Nanobody variants against a Clostridium PilZ domain-containing protein

The binder, a nanobody, covers a surface of the Clostridium PilZ domain-containing protein made mostly of strands and their neighbouring loops, together with part of the N-terminal segment. The patch mixes hydrophobic side chains with charged ones. All structures and binding effects described here are computed, not measured.

Target sequence: MKKSDYSNLSNRDSMFPKERRIRRRRKYDEQIKIVSRNIDKVDIEVTGVDISIYGIGFISDSNFEKDDILEMLFYYESITIPAIIEVTHSNLYDDGFFTGGKFIGMQNLYREILREFLDK

Starting binder: EVQLLESGGGEVQPGGSLRLSCAASGFTISDYGISWYRQAPGKQREWVSVIFILGITFYAESVKGRFTISRDNAKNTLYLQMSSLRAEDTAVYYCAKWGTGSRYSRTYWGQGTLVTVKP

Co-folded model of the target and the binder:
Amino acid sequence: MKKSDYSNLSNRDSMFPKERRIRRRRKYDEQIKIVSRNIDKVDIEVTGVDISIYGIGFISDSNFEKDDILEMLFYYESITIPAIIEVTHSNLYDDGFFTGGKFIGMQNLYREILREFLDK
Amino acid sequence: EVQLLESGGGEVQPGGSLRLSCAASGFTISDYGISWYRQAPGKQREWVSVIFILGITFYAESVKGRFTISRDNAKNTLYLQMSSLRAEDTAVYYCAKWGTGSRYSRTYWGQGTLVTVKP
């Protein structure tokens, strides 16, 4: 499988329409379960750092690479949310790796729940 | 042994509909992301759609709004519902189980099923 097949996934700005308001990033320190990496099944738990309507940051023992496609379950305000992210960066950090990624897939119900919460 | 068997292809008029099936064996279809690809005569194989483990779906721009990927986990079967078919949709359609970014990943392909959209 070529990463070019995933390039169409990363151009999904329509799932999160551009906002003219100031984008909020909030502290997010819940556990995240990663269930796939580049369509391969995995079982990796990581710890959140921050979240916004456009993306999520987390710390892990595992290194991820830019453009990796991760399928994850994350916990937010008593709701477990399935999402697909594209990794934008992953760097050495004191306790492992800090990884940032942008949301490229989320079911509409969960997207609206997250948007409403972050707009509070 | 991982096996994928596509079916449901045939001839169809422009604007018509077909439903393709991909019966999987040797693995549980819901534990993996799984995709449809197609290859027109003389062309490179192209990605059509994917469904991820948690059920999130994506589509190539050329088929968005016309094709729907789905699965029946009880039957271990992937589907592609095609509608508003066009001449450019004529191709052999494959389902594929993919892995990338891992030295142990392997791609498994079905034998394909032919879809012909008559002029």

Residues are numbered sequentially along each chain, not by an antibody scheme. In the starting model, binder CDR2 residues F52, I53, L54, I56 and F58 lie over the target strands around E71 and I84. Binder D31 in CDR1 forms a salt bridge with target K41, CDR3 reaches target M1, I39 and D40, and framework residues Y37 and W47 meet the target's N-terminal segment. Each trial is made from and compared with the reference, the best design so far, which is initially the starting binder.

In trial 1, the I53Y variant of the binder is predicted to lose much of its affinity. Binder I53 rests against target K41 and makes a backbone hydrogen bond to target E71. With tyrosine, the model finds no reliable placement for the binder. The larger ring may not fit where the CDR2 backbone approaches the target so closely.

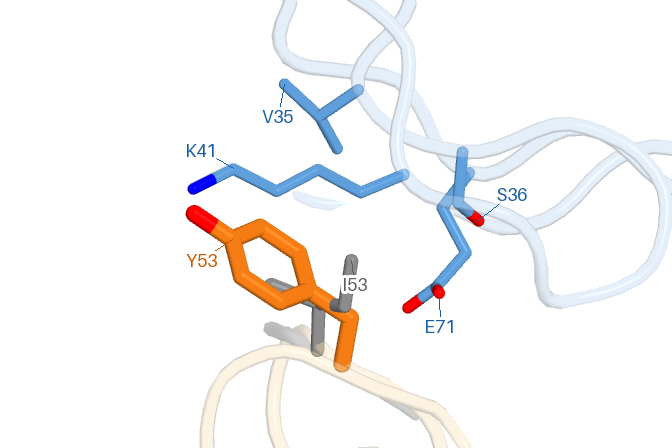
I53Y near target V35, S36, K41 and E71, with the old side chain gray, the new one orange and target residues blue. In every panel, a dashed line is a polar contact in that particular model; the text goes by what most predictions agree on, which may be fewer bonds.

In trial 2, F52M is likely a major setback. The ring of binder F52 lies against target L9, I69, E71 and I84, bridging the N-terminal segment and the strands. The methionine variant has no dependable pose. Methionine is also hydrophobic, so the site may need the flat, rigid shape of the ring as well.

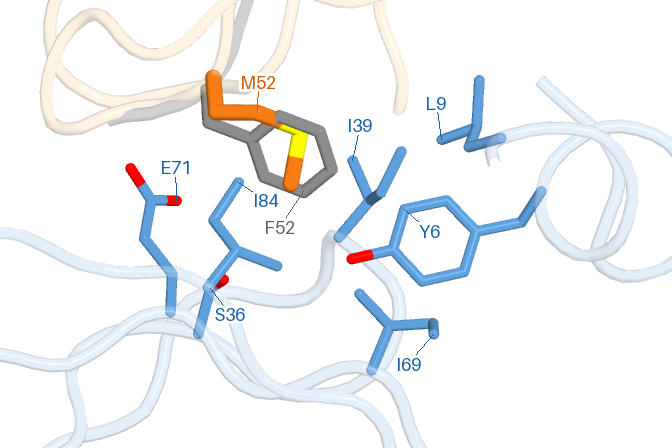
F52M among target L9, I69, E71 and I84.

Trial 3 alters the binder by I56V, and its predicted grip on the target loosens. Binder I56 sits on a nonpolar patch formed by target P82, A83, I84 and G105. Valine keeps the branched shape but is one carbon shorter and probably fills the patch less well, although its pose is too uncertain to show this.

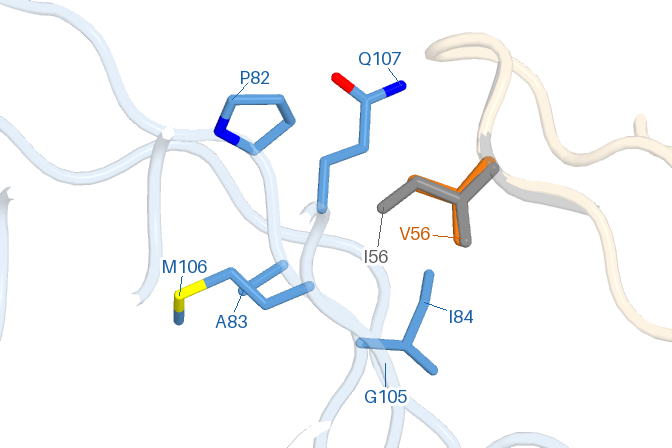
I56V beside target P82, A83, I84 and G105.

On the prediction for trial 4, I56A would make binding far weaker. Alanine removes most of the side chain that covers target P82 and I84, and the binder is no longer placed with confidence. The loss is greater than with valine, which suggests that filling this patch matters.

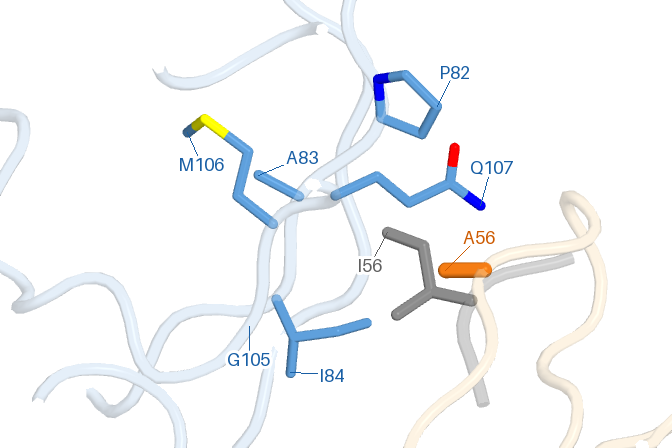
I56A with target P82 to I84 and G105 to Q107.

In trial 5, the I56R variant suffers a large loss of predicted affinity. A long, charged side chain replaces the isoleucine on the same nonpolar patch, and no trustworthy pose results. Arginine is costly to bury without an acidic partner, and isoleucine's contacts include none, which may explain the loss.

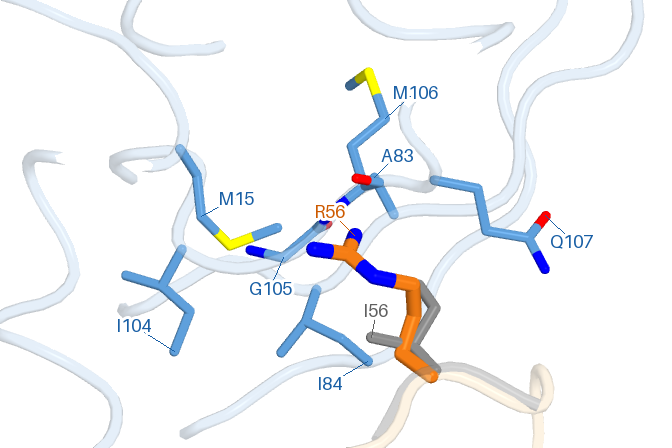
I56R laid onto the reference pose, near target M15, I84, I104 and Q107.

In trial 6, S105Y is likely a setback. Binder S105, in CDR3, hydrogen-bonds to target D40, whereas the tyrosine makes no lasting contact with the target. Either the missing bond or the added bulk could be responsible, and this trial alone cannot separate them.

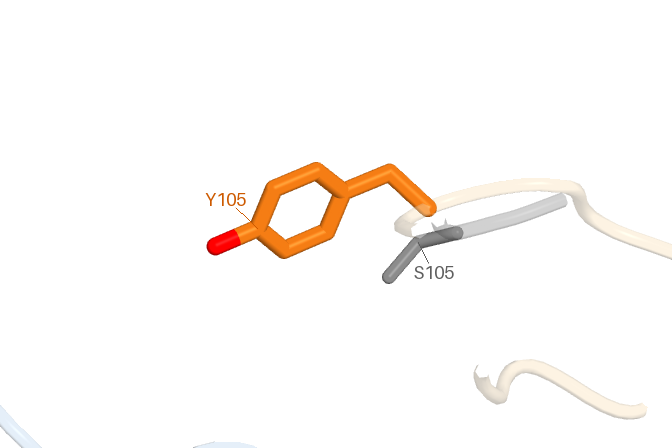
S105Y with the old binder laid onto the new pose and no target residue close enough to draw.

Trial 7 alters the binder by F52L, which greatly loosens its modelled grip. The ring that contacts target L9, I69, E71 and I84 gives way to a smaller, branched side chain, and the binding mode becomes uncertain. As with methionine, hydrophobic character alone seems insufficient.

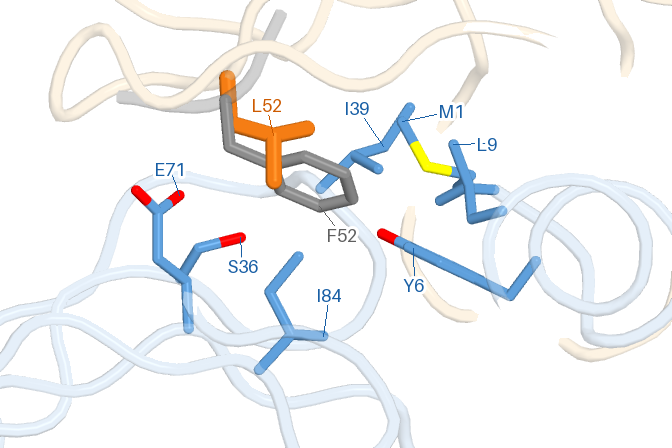
F52L near target Y6, L9, E71 and I84.

On the prediction for trial 8, I53Y/G99L/S105N would make binding much weaker. In the reference, binder I53 contacts target K41 and E71, while binder G99 grazes target D40 and S105 hydrogen-bonds to it. The variant cannot be placed reliably. I53Y causes a large predicted loss by itself and could account for this one, so little can be learned about the other two changes.

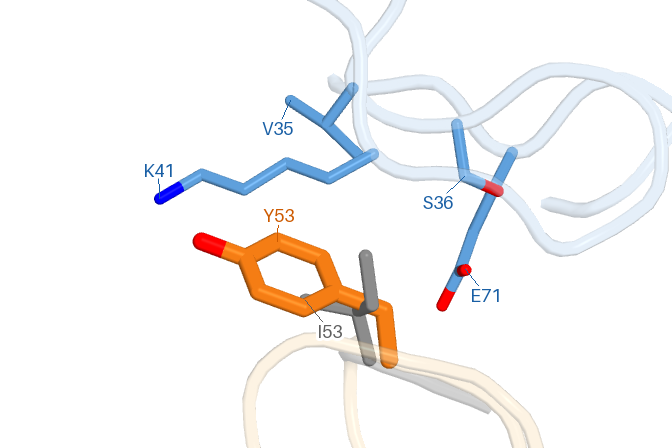
The I53Y change of trial 8, with target V35, S36, K41 and E71.

In trial 9, the S105G variant gains predicted affinity and becomes the reference. The hydrogen bond from binder S105 to target D40 disappears and glycine adds no stable contact, so the contacts do not explain the gain. Tyrosine loses the same bond with the opposite outcome, which suggests that small size or backbone freedom in CDR3 matters more here than the bond.

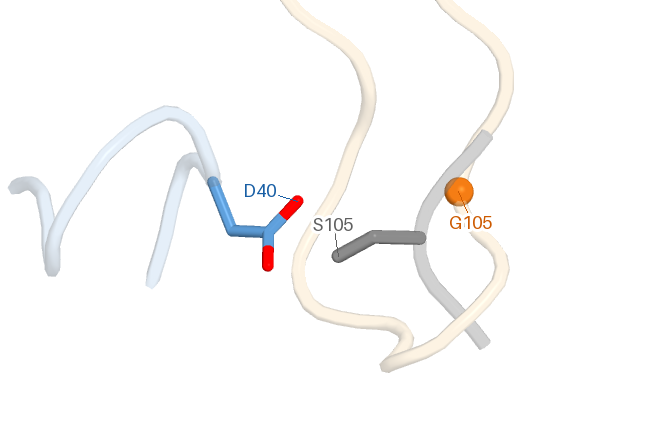
S105G next to target D40.

In trial 10, I56L is likely a severe setback. Leucine matches the size of the isoleucine that lies on target P82, A83, I84 and G105, but branches one carbon farther from the backbone, and it yields no convincing pose. Taken with valine, alanine and arginine, this implies that the patch selects for both volume and shape.

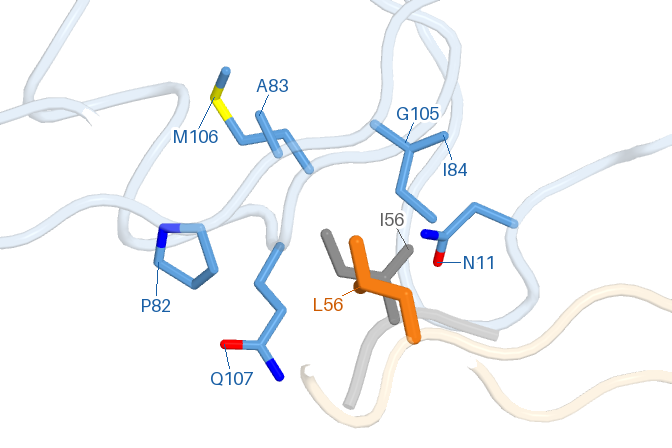
I56L beside target N11, P82, I84 and G105.

Trial 11 alters the binder by F52S, and its computed grip is much looser. Small, polar serine cannot supply the broad surface that phenylalanine presents to target E71 and I84. The variant's placement is unreliable, but lost packing is a plausible cause.

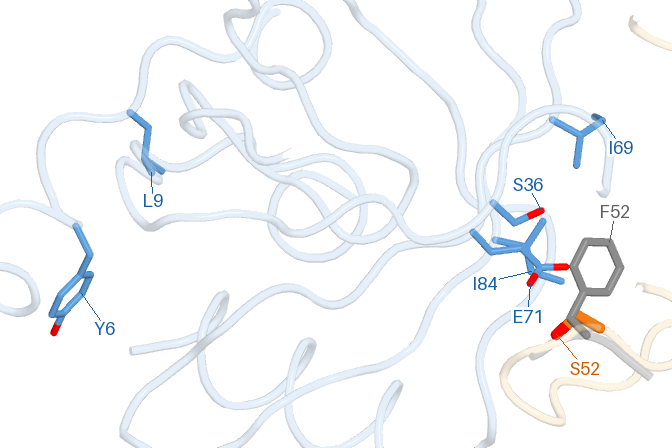
F52S among target L9, I69, E71 and I84.

On the prediction for trial 12, G33A would make binding stronger, and it joins S105G in the reference. Neither glycine nor alanine at this CDR1 position holds a contact with the target, but the pose shifts. Binder L54 gains packing with target M72, and binder T100 with target I39, while binder F58 regains its starting contact with target G105. In exchange, binder Y37 stops packing against target M1 and D5, and binder F52 leaves target I69. The effect appears indirect, perhaps because the added methyl group restricts CDR1 or supports the neighbouring loops.

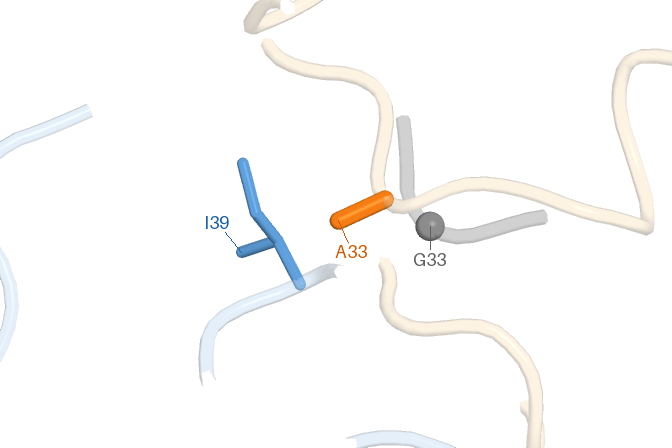
G33A near target I39.

In trial 13, the G99D variant is expected to lose affinity. Binder G99 only brushes target I39, and aspartate finds no steady partner. Binder T100 loses its packing with target I39, and binder G101 its backbone hydrogen bond to target D40. New contacts, from binder A33 to target I39 and binder W98 to target K2, apparently do not compensate. Aspartate may reshape CDR3, or its charge may be unwelcome near target D40.

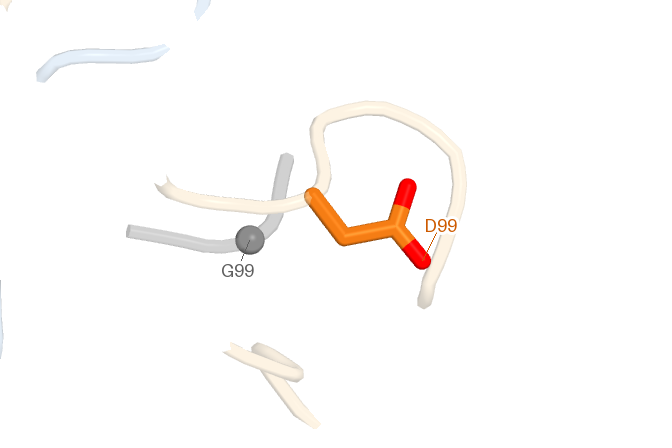
G99D, with no target residue near enough to be drawn.

In trial 14, F52I is likely a large setback. In the current reference, binder F52 lies against target E71 and I84, and with isoleucine the model settles on no credible pose. Methionine, leucine, serine and isoleucine all fare badly here, which points to a need for the aromatic ring.

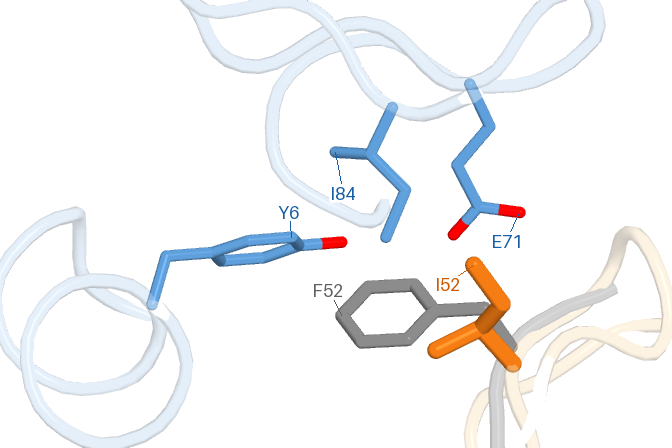
F52I with target Y6, E71 and I84.

Trial 15 alters the binder by G55S. Its predicted grip stays about as it was, and the reference keeps glycine. Both residues make only glancing contact with target Q107, so this CDR2 position seems to lie at the rim of the interface, with room for a side chain.

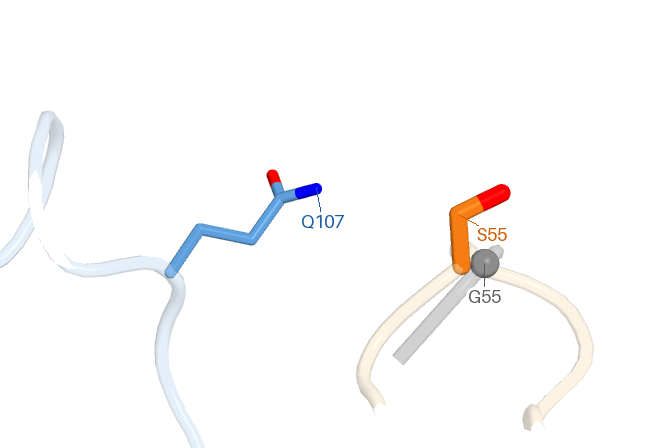
G55S beside target Q107.

On the prediction for trial 16, G55D/R103E/Y104R would make binding stronger, and all three changes enter the reference. Binder Y104 lies against target I39 and hydrogen-bonds to the backbone of target M1. Arginine instead packs against target N38, hydrogen-bonds to its backbone and forms a salt bridge with target D40, chemistry that suits this acidic spot on the loop. Binder D55 merely skims target Q107, as glycine does, and binder position 103 has no persistent contact before or after. Y104R makes the most visible difference, but none of the three is tested alone, so the gain belongs to the set.

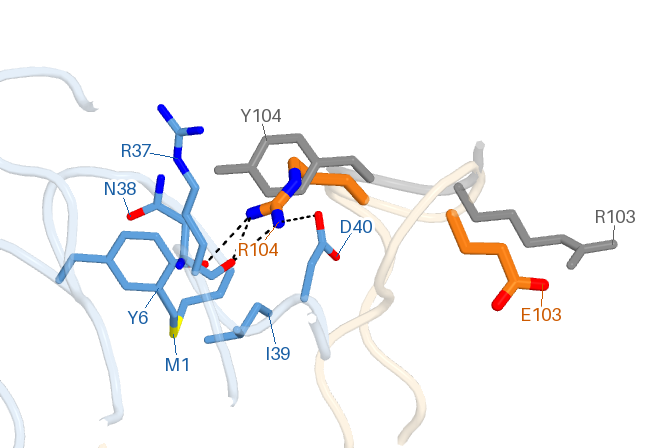
Y104R and R103E with target M1, Y6 and R37 to D40.

The best design of the series carries G33A/G55D/R103E/Y104R/S105G. It is predicted to bind far better than the starting binder, and its interface is modelled with confidence.

Final binder: EVQLLESGGGEVQPGGSLRLSCAASGFTISDYAISWYRQAPGKQREWVSVIFILDITFYAESVKGRFTISRDNAKNTLYLQMSSLRAEDTAVYYCAKWGTGSERGRTYWGQGTLVTVKP

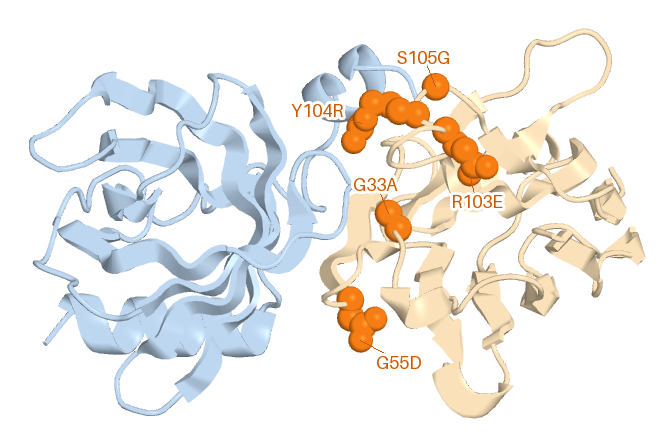
The final complex, with the target pale blue, the binder pale orange and the side chains that differ from the start as orange spheres.

The predictions favor a binder whose CDR2 lays closely fitting hydrophobic side chains across the target strands. That means phenylalanine at binder position 52 against target L9, E71 and I84, isoleucine at 56 on the patch around target P82, and isoleucine rather than tyrosine at 53, beside target K41. Binder L54 and F58 extend this packing, and I53 and L54 make backbone hydrogen bonds to target E71. Around this core, binder D31 pairs with target K41, binder W47 covers target L9, and binder W98 covers target M1 and I39. Positions 31, 47, 54, 58 and 98 are never varied, so their roles rest on modelled contacts alone.

The predicted gains come from outside that core. The models favor alanine at binder position 33, glycine at 105, and a CDR3 that follows the target's N38 to D40 loop through T100, G101 and R104, with the arginine supported only in combination with D55 and E103. They argue against replacing F52 with a non-aromatic residue, against shortening, rebranching or charging I56, and against tyrosine at 53 or 105 and aspartate at 99.